# Interface mutations in an antibody Fv modelled against a PPOX class oxidoreductase

The starting design was an antibody Fv modelled in complex with a bacterial PPOX class F420-dependent oxidoreductase. All structures and binding outcomes described here were computed, and none was measured.

Target sequence: MPSLDIPSEVAGFIASHRVARLATADAEGVPHAVPICYVFDGKCIYTALDLKPKRVQGRALKRVRNILQNPKVSLVIDDYSEDWSELAYVQLQGNAHLVDDGHEQKLAEALLREKYHQYETLLESGCTVIKITPTNVVSWGQAR

Starting design: VH: QITLKESGPTLVKPTQTLTLTCTFSGFLLNKYFEAISWIRQPPGKALEWLASIDKKDNKYYNPSLKSRLTVTKDTSKNQVVLTMTNMDPVDTATYYCARTYLGRFDYWGQGTLVTVSS VL: DIQMTQSPSSLSTSVGDRVTITCRASQDVDDYVAWYQQKPGKAPKLLIYDAKILQSGVASRFSGSGSGTDFTFTISSLQPEDVATYFCQQDYGEPYTFGQGTKLEIK

Predicted starting complex, target first:
């Protein structure tokens, strides 16, 4: 299966940023968008949900329910500056699924803890991890 | 073929502890959002969720009954065990185990009627 | 706890008729509602989840709709084998709670 060839500058932009806006939709196309923390390994994006054992946040489950009905997702990562010559964004389209392989799960958790020190205490082992495989990437401005 | 089956006593005296075992097959309890739940139904009344246990051994209890409930699992035997203490005649019900996926119960055992009587 | 209130409590109608059962949640539960069929002496069977998604292997005459607090379950053309009690259930939050049920009979 061929992977999407992402230019090195765009890959760097994706890898170095810390918040993306993840868009999902249900089977009827009703959209849902949330900010996420994520990690990019050069090929795929991983993001985790911290689902507490005794409570389930309804909105957090919505992105999972959407992905299970419709795996097509979009991500936007951007820079805003009052100097508009510095504006940039990357828009990524991809397919999302839940990680179900134990080795991939552990790798994704490790990458997330390395990027976000808060996850050393807040990210529970075996939490739900979403994997996004890019199918298309568009960049604009300084992200090129 | 996914199946679940409840086993345990059908008659219990008041104040005794009920122990029920759910034996399941056709799935491994190894997927995200997958759990085994216990649900009961008093004769002619609504279903009441009691407890759930997931692949990571997280345990979830109905708050109204939490002090009386314990759920455990033995994945090597494909079994989940419910313990409910201090049984009372109002606890007379059919007890079901069910596979839970994202909070819904997609496969059910046949149920076992437990009568609590002197 | 989130309460689920069904209407009507019982219903008697004819083969081929359209059947509608409603369920109201005591708070917004988004589309986190499931519908079950329970025949006498049997375990419930899941028919609909996420308010509107038909469970695999369930006949297409069954459908669901709604979001927020008001939900509708429909049988487009009643068949003799549909005689059962029907329950809604919310999975928005724990404890998971069920409606009181609607007993469906054929005239």
């Amino acid at each position: 299966m061929p992977s999407l060839d992402i230019p090195s500058e765009v890959a760097g932009f994706i890898a170095s940023h810390r918040v993306a806006r993840l868009a999902t939709a249900d089977a009827e196309g009703v959209p849902h968008a949330v900010p996420i923390c994520y990690v990019f390994d050069g090929k795929c994006i991983y993001t985790a949900l911290d689902l507490k054992p005794k409570r389930v946040q309804g909105r957090a489950l919505k992105r999972v329910r959407n992905i299970l009905q419709n795996p097509k997702v979009s991500l936007v990562i951007d820079d805003y500056s009052e100097d508009w010559s510095e504006l940039a964004y990357v828009q990524l389209q991809g397919n999302a699924h839940l990680v179900d392989d134990g080795h991939e799960q552990k790798l994704a958790e490790a990458l997330l803890r390395e990027k976000y020190h808060q996850y050393e205490t807040l990210l529970e082992s075996g939490c739900t991890v979403i994997k996004i495989t890019p199918t298309n990437v568009v960049s604009w401005g300084q992200a090129r | 073929q996914i199946t679940l089956k409840e086993s345990g006593p059908t008659l219990v005296k008041p104040t005794q502890t009920l122990t029920l075992t759910c034996t399941f097959s056709g799935f491994l309890l190894n997927k995200y959002f997958e759990a085994i739940s216990w649900i009961r139904q008093p004769p002619g009344k609504a279903l009441e969720w009691l407890a759930s246990i997931d692949k990571k051994d997280n345990k979830y209890y109905n708050p109204s009954l939490k002090s009386r409930l314990t759920v455990t699992k033995d994945t090597s035997k494909n079994q989940v065990v419910l313990t409910m203490t201090n049984m009372d005649p109002v606890d007379t019900a059919t007890y079901y185990c069910a596979r839970t996926y994202l909070g819904r119960f997609d496969y059910w055992g046949q149920g076992t009627l437990v009568t609590v009587s002197s | 706890d989130i309460q689920m209130t069904q209407s009507p409590s019982s219903l008697s109608t004819s083969v081929g008729d359209r059947v509608t059962i409603t369920c109201r949640a005591s708070q917004d539960v988004d589309d986190y509602v499931a519908w079950y069929q329970q025949k006498p002496g049997k375990a419930p069977k899941l028919l609909i989840y996420d308010a509107k998604i038909l469970q695999s292997g369930v006949a297409s005459r069954f459908s669901g709709s709604g979001s927020g607090t008001d939900f509708t379950f429909t049988i487009s053309s009643l068949q003799p084998e549909d005689v059962a009690t029907y329950f809604c259930q919310q999975d928005y939050g724990e404890p998971y709670t069920f409606g009181q049920g609607t007993k469906l009979e054929i005239k």

Numbering runs sequentially along each chain rather than following an antibody scheme. The light chain met a basic, largely helical stretch of the target. Light-chain D30 and D31 formed salt bridges with target K62, light-chain D50 and D91 did so with target R65, and light-chain Y32 lay against both basic residues. Nearby, light-chain K52 paired with target D26. Heavy-chain Y32 and F33 covered a mostly nonpolar target surface around V64, L98 and T128, while heavy-chain L102 rested against target R65.

Each trial was built on the running best, initially the starting design, and compared with it.

## Trial 1: heavy-chain F33->R / light-chain I53->E

Heavy-chain F33, in CDR-H1, lay against target L51, L61, V64, L98 and T128, and light-chain I53, in CDR-L2, touched target Q69. Replacing them with arginine and glutamate was predicted to impair binding. No reliable pose emerged. A charge among nonpolar side chains, or an acid near target D26 and E28, could each have been costly, but the two were not separated.

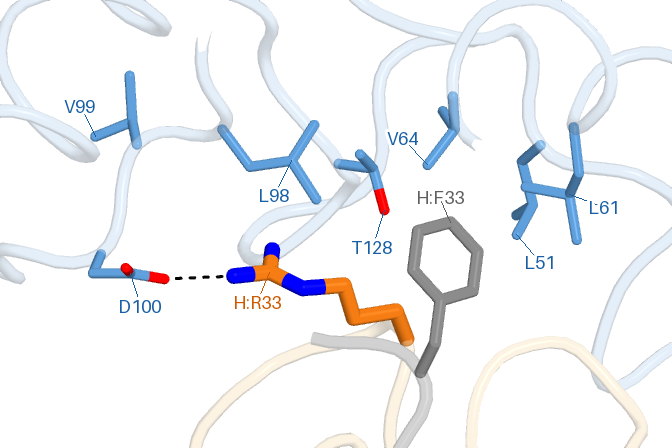
Heavy-chain F33->R, with the old side chain in gray, the new one in orange, and target residues including L61, V64 and L98 in blue. In every panel, a dashed line is a polar contact in that particular model; some don't hold up in repeat predictions, and the text doesn't count them.

## Trial 2: heavy-chain Y32->H / light-chain Y32->E

Heavy-chain Y32, in CDR-H1, contacted target L98 and T128 and hydrogen-bonded to Q105 and the C127 backbone. Light-chain Y32, in CDR-L1, bonded to the backbone of target G58 and K62 and leaned on R65. Substituting histidine and glutamate was predicted to impair binding, and the Fv could not be placed with confidence. The loss of either tyrosine's ring and reach may have been responsible.

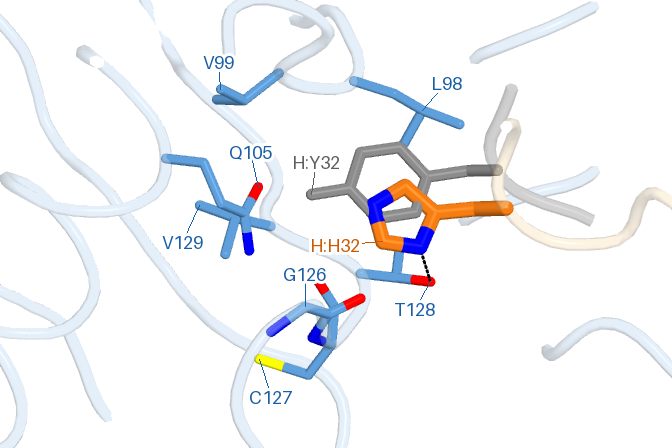
Heavy-chain Y32->H beside target L98, Q105, C127 and T128.

## Trial 3: heavy-chain L102->I / light-chain D91->G

Both mutated residues engaged target R65: heavy-chain L102, in CDR-H3, through packing and a backbone hydrogen bond, and light-chain D91, in CDR-L3, through a salt bridge. The isoleucine and glycine pair was predicted to impair binding and gave no dependable model. Removing a countercharge to R65 was a plausible cause, although the isoleucine may have contributed.

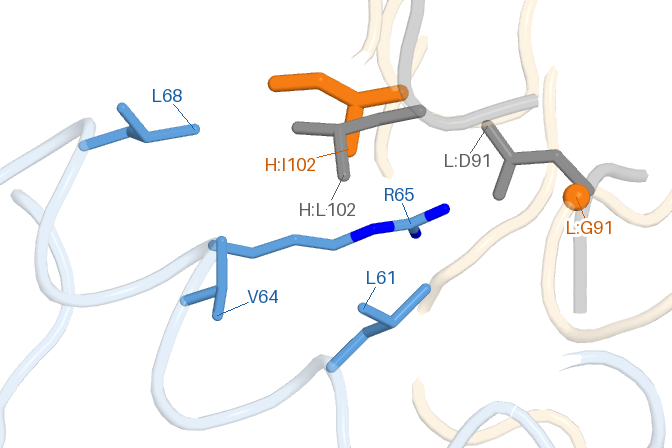
Heavy-chain L102->I / light-chain D91->G with target L61, V64, R65 and L68.

## Trial 4: heavy-chain L102->V / light-chain I53->F

Heavy-chain L102, against target R65, was shortened to valine, and light-chain I53, against target Q69, was enlarged to phenylalanine. Together the mutations were predicted to improve binding greatly, and this variant became the running best.

Light-chain F53 kept the contact with target Q69 and extended across D26, A27 and E28, while light-chain K52 gained a salt bridge to target E28. Heavy-chain V102 touched target R65 and L68 but lacked the backbone hydrogen bond. Other losses included the packing of heavy-chain Y101 against target L68 and the bridge from light-chain D30 to target R59. Broader coverage by the ring and a compact fit by valine may have outweighed these losses, though neither mutation was tried alone.

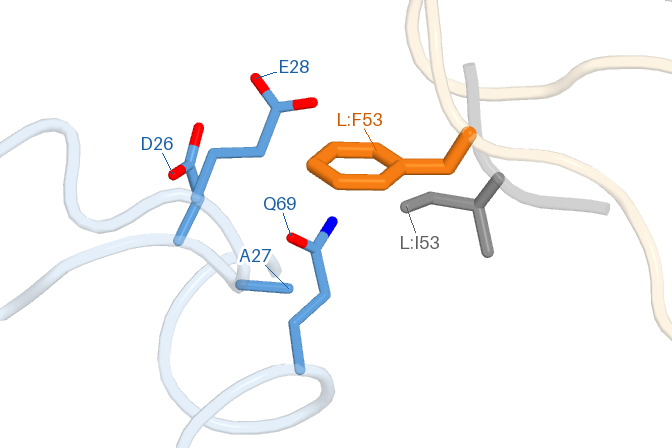
Light-chain I53->F with target D26, A27, E28 and Q69.

## Trial 5: heavy-chain Y32->N

Heavy-chain Y32 now lay on target L98 and T128 and hydrogen-bonded to Q105 and the backbone of V99 and C127. Asparagine left predicted binding about the same and was not carried forward. It kept the bond to target V99 and added one to T128. The aromatic ring therefore seemed dispensable, perhaps because the new polar contact offset its loss.

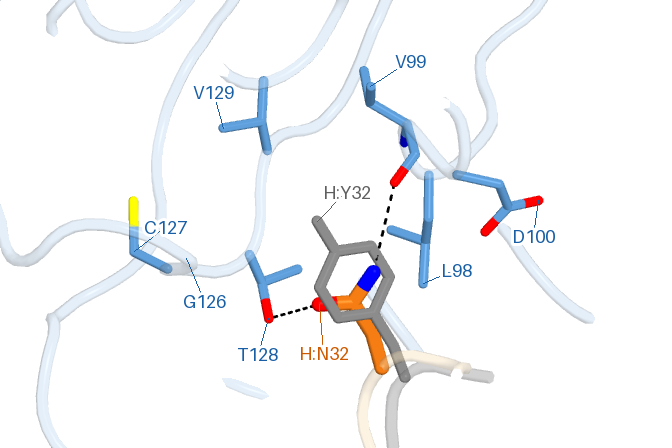
Heavy-chain Y32->N near target L98, V99 and T128.

## Trial 6: light-chain Y32->R

Light-chain Y32, which bonded to the target K62 backbone and rested against R65, was changed to arginine. This was predicted to impair binding severely, and the complex had no trustworthy pose. Arginine probably brought a repulsive charge to two basic target residues while removing a ring suited to lying along R65.

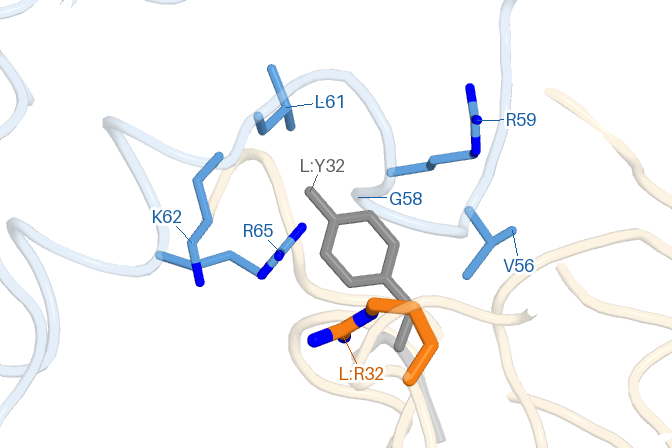
Light-chain Y32->R among target G58, R59, K62 and R65.

## Trial 7: light-chain D50->S

Light-chain D50, in CDR-L2, formed a salt bridge with target R65 and a hydrogen bond with Q69. Serine here was predicted to impair binding. It only grazed those residues, and Y32 on both binder chains lost hydrogen bonding to the target. A short, neutral side chain apparently could not replace the carboxylate.

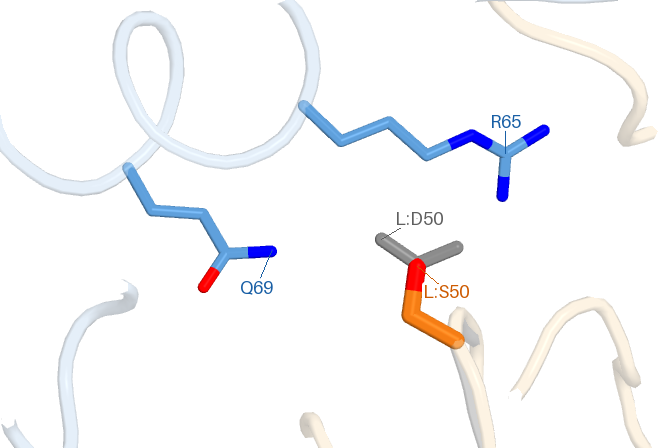
Light-chain D50->S with target R65 and Q69.

## Trial 8: heavy-chain Y101->V

Heavy-chain Y101, in CDR-H3, made only marginal contact with target L68. Mutation to valine was predicted to impair binding strongly. Valine made no lasting target contact. Light-chain D91 gained a backbone hydrogen bond to target R65, while heavy-chain Y32 lost its interactions with target L98, V99 and Q105. These changes did not readily explain so large an effect; the tyrosine may have supported the shape of CDR-H3.

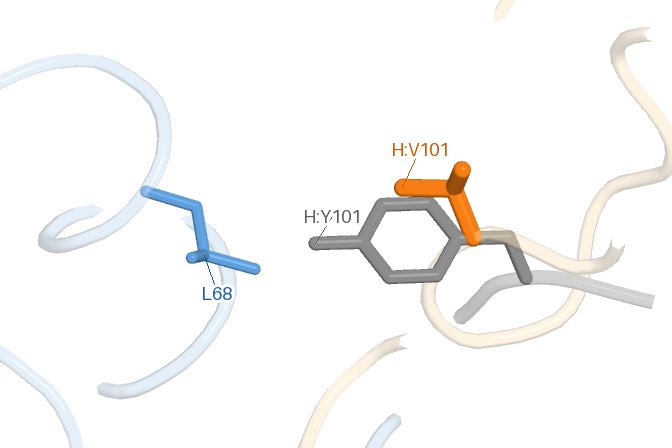
Heavy-chain Y101->V and target L68.

## Trial 9: heavy-chain F33->M / light-chain E94->K

Heavy-chain F33 contacted target V64, L98 and T128, whereas light-chain E94, in CDR-L3, had no consistent target partner. Introducing methionine and lysine was predicted to impair binding. Methionine touched target L61 instead, lysine brushed target Q57, and heavy-chain Y32 traded contacts at target C127 and T128 for packing against V99 and D100. The charge reversal, facing a basic target region, may have mattered as much as the lost ring.

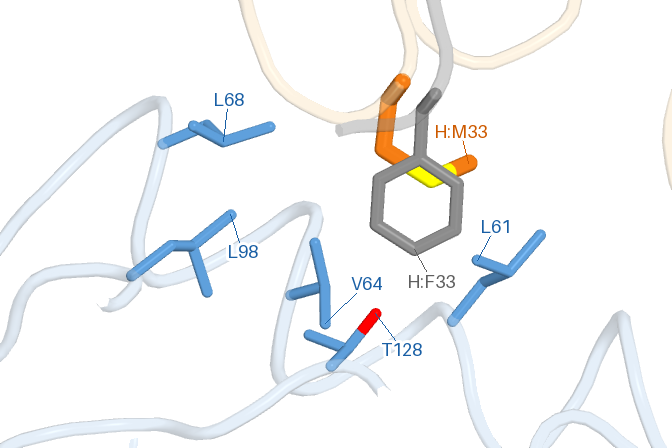
Heavy-chain F33->M with target L61, V64, L98 and T128.

## Trial 10: light-chain Y49->A

Light-chain Y49, a framework residue, lay just within reach of target Q69. Truncating it to alanine was predicted to impair binding. Alanine had no stable contact with the target, and heavy-chain contacts shifted, with Y32 leaving target L98. The small direct contact was an incomplete explanation, and the ring may have braced neighbouring loops.

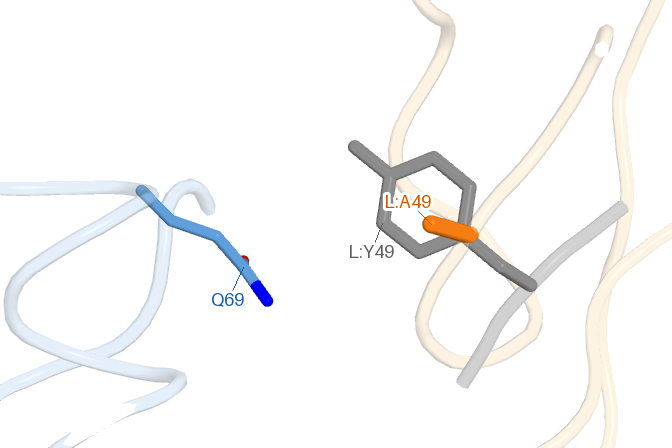
Light-chain Y49->A and target Q69.

## Trial 11: heavy-chain Y60->A / heavy-chain V102->W

Heavy-chain Y60, in CDR-H2, had no persistent target contact in the running best, while heavy-chain V102 sat against target R65 and L68. Alanine and tryptophan at these sites were predicted to impair binding greatly. The pose was uncertain. Tryptophan may have been too bulky to fit against the target helix, although a structural role for Y60 could not be excluded.

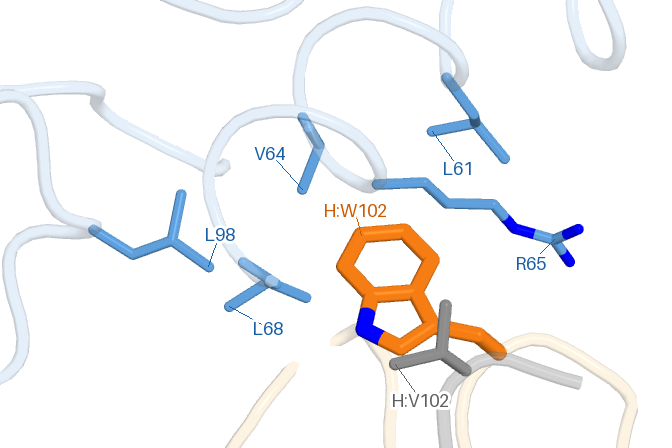
Heavy-chain V102->W near target V64, R65 and L68.

## Trial 12: heavy-chain V102->Q

The same valine, against target R65 and L68, was changed alone to glutamine. The mutation was predicted to impair binding sharply, and no credible pose was obtained. A longer, polar side chain probably suited this site poorly, since burying an amide without hydrogen-bond partners is costly.

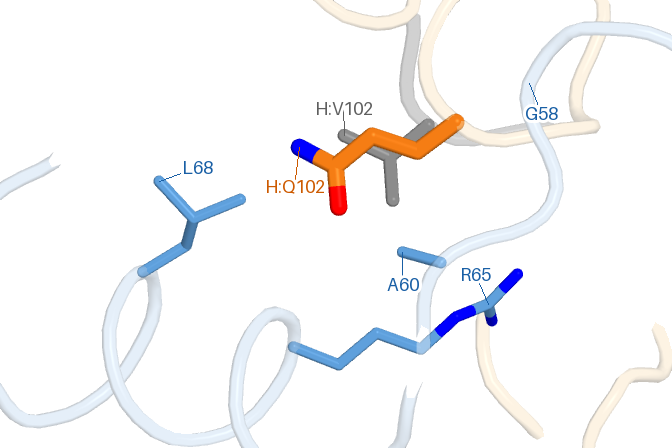
Heavy-chain V102->Q with target G58, A60, R65 and L68.

## Trial 13: heavy-chain Y32->V / light-chain Y32->E

Heavy-chain Y32, on target L98 and T128, became valine, and light-chain Y32, at target K62 and R65, became glutamate. The combination was predicted to impair binding severely and left the docking unresolved. The light-chain mutation seemed the likelier cause, because the heavy-chain site had tolerated losing its ring whereas every variant lacking light-chain Y32 had fared worse. This pair could not establish that.

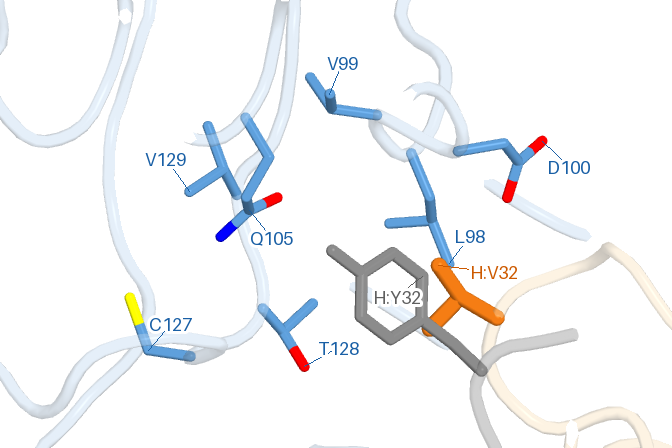
Heavy-chain Y32->V beside target L98, V99, Q105 and T128.

## Trial 14: heavy-chain F33->L

Heavy-chain F33, against target V64, L98 and T128, was replaced with leucine. Predicted binding was essentially unchanged, and the running best kept phenylalanine. Leucine contacted target A60 instead, and heavy-chain V102 gained a backbone hydrogen bond to target R65. The site apparently accepted another hydrophobic residue even with different partners.

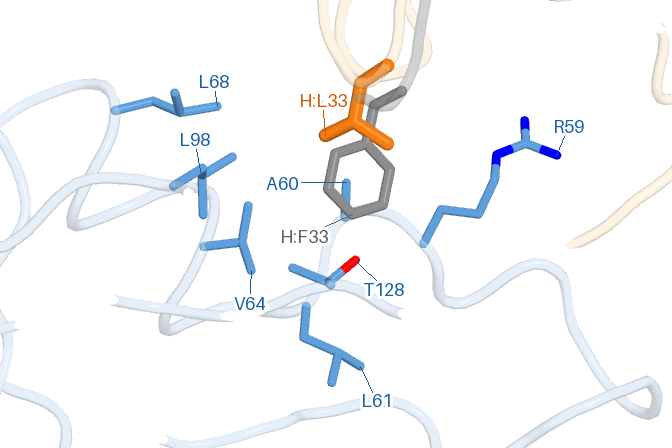
Heavy-chain F33->L among target A60, V64, L98 and T128.

## Trial 15: light-chain D31->E

Light-chain D31, in CDR-L1, formed a salt bridge with target K62. Lengthening it to glutamate was predicted to impair binding greatly. The bridge survived, but heavy-chain Y32 exchanged its bonds to target V99 and Q105 for one to T128, and heavy-chain F33 lost contact with T128. The local contact did not explain the outcome; accommodating the longer side chain may have shifted the Fv.

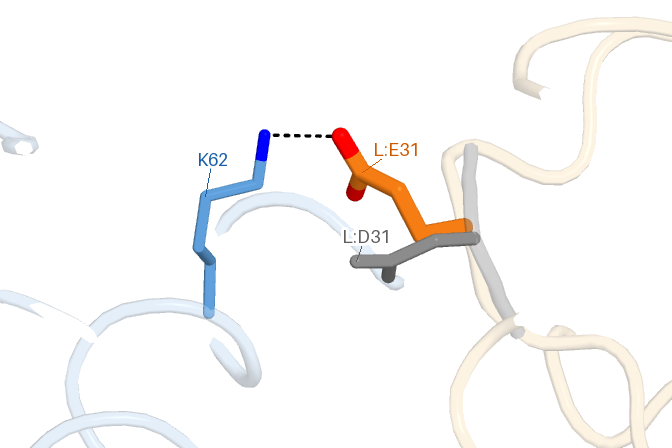
Light-chain D31->E with target K62.

## Trial 16: heavy-chain Y32->P

Heavy-chain Y32, which touched target L98 and T128 and hydrogen-bonded to V99, Q105 and C127, was changed to proline. This was predicted to improve binding, and the variant became the running best.

Proline made none of those hydrogen bonds and lay against target L98 and D100. Heavy-chain K55, in CDR-H2, gained salt bridges to target D100 and D101, and heavy-chain F33 exchanged target T128 for L49. The small, rigid residue may have let CDR-H2 approach this acidic target loop.

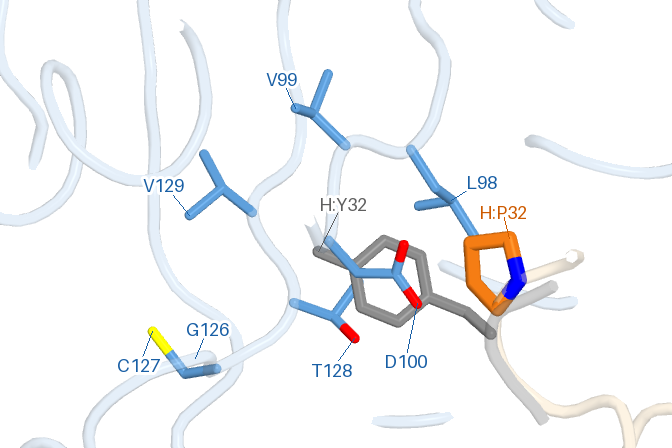
Heavy-chain Y32->P near target L98, V99, D100 and T128.

## Final design: heavy-chain Y32->P / heavy-chain L102->V / light-chain I53->F

The best design overall combined the mutations from trials 4 and 16. It was predicted to bind far better than the starting design, and its interface was modelled with moderate confidence.

Final design: VH: QITLKESGPTLVKPTQTLTLTCTFSGFLLNKPFEAISWIRQPPGKALEWLASIDKKDNKYYNPSLKSRLTVTKDTSKNQVVLTMTNMDPVDTATYYCARTYVGRFDYWGQGTLVTVSS VL: DIQMTQSPSSLSTSVGDRVTITCRASQDVDDYVAWYQQKPGKAPKLLIYDAKFLQSGVASRFSGSGSGTDFTFTISSLQPEDVATYFCQQDYGEPYTFGQGTKLEIK

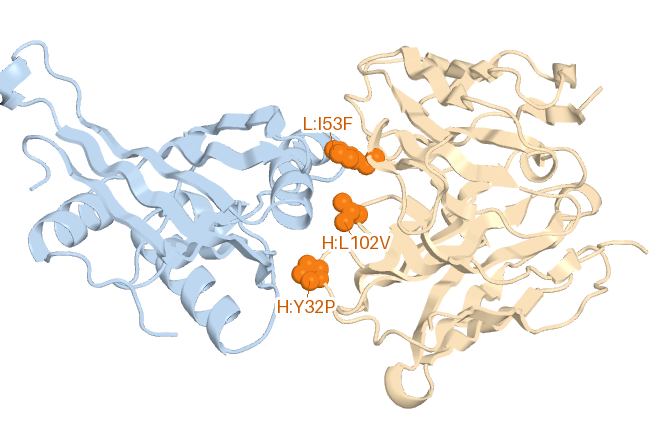
The whole final complex, with the target in pale blue, the binder in pale orange and the side chains that differ from the start as orange spheres.

The predictions favored a binder that matched the target's charged patches. Light-chain D30 and D31 met target K62, and light-chain D50 and D91 met target R65, with light-chain Y32 providing a ring and a hydrogen bond alongside. Lysines faced the acidic patches, light-chain K52 at target D26 and E28 and heavy-chain K55 at target D100 and D101.

For packing, the predictions favored an aromatic ring at light-chain 53 together with a compact hydrophobic residue at heavy-chain 102. Heavy-chain 33 accepted phenylalanine or leucine, and proline did better than tyrosine at heavy-chain 32. Heavy-chain Y101 and light-chain Y49 were worth keeping despite their sparse contacts.

The predictions disfavored arginine at light-chain 32, loss of the acid at light-chain 50, a longer acid at light-chain 31 and glutamine at heavy-chain 102. Paired mutations argued less firmly against a charge at heavy-chain 33, tryptophan at heavy-chain 102 and removal of light-chain D91.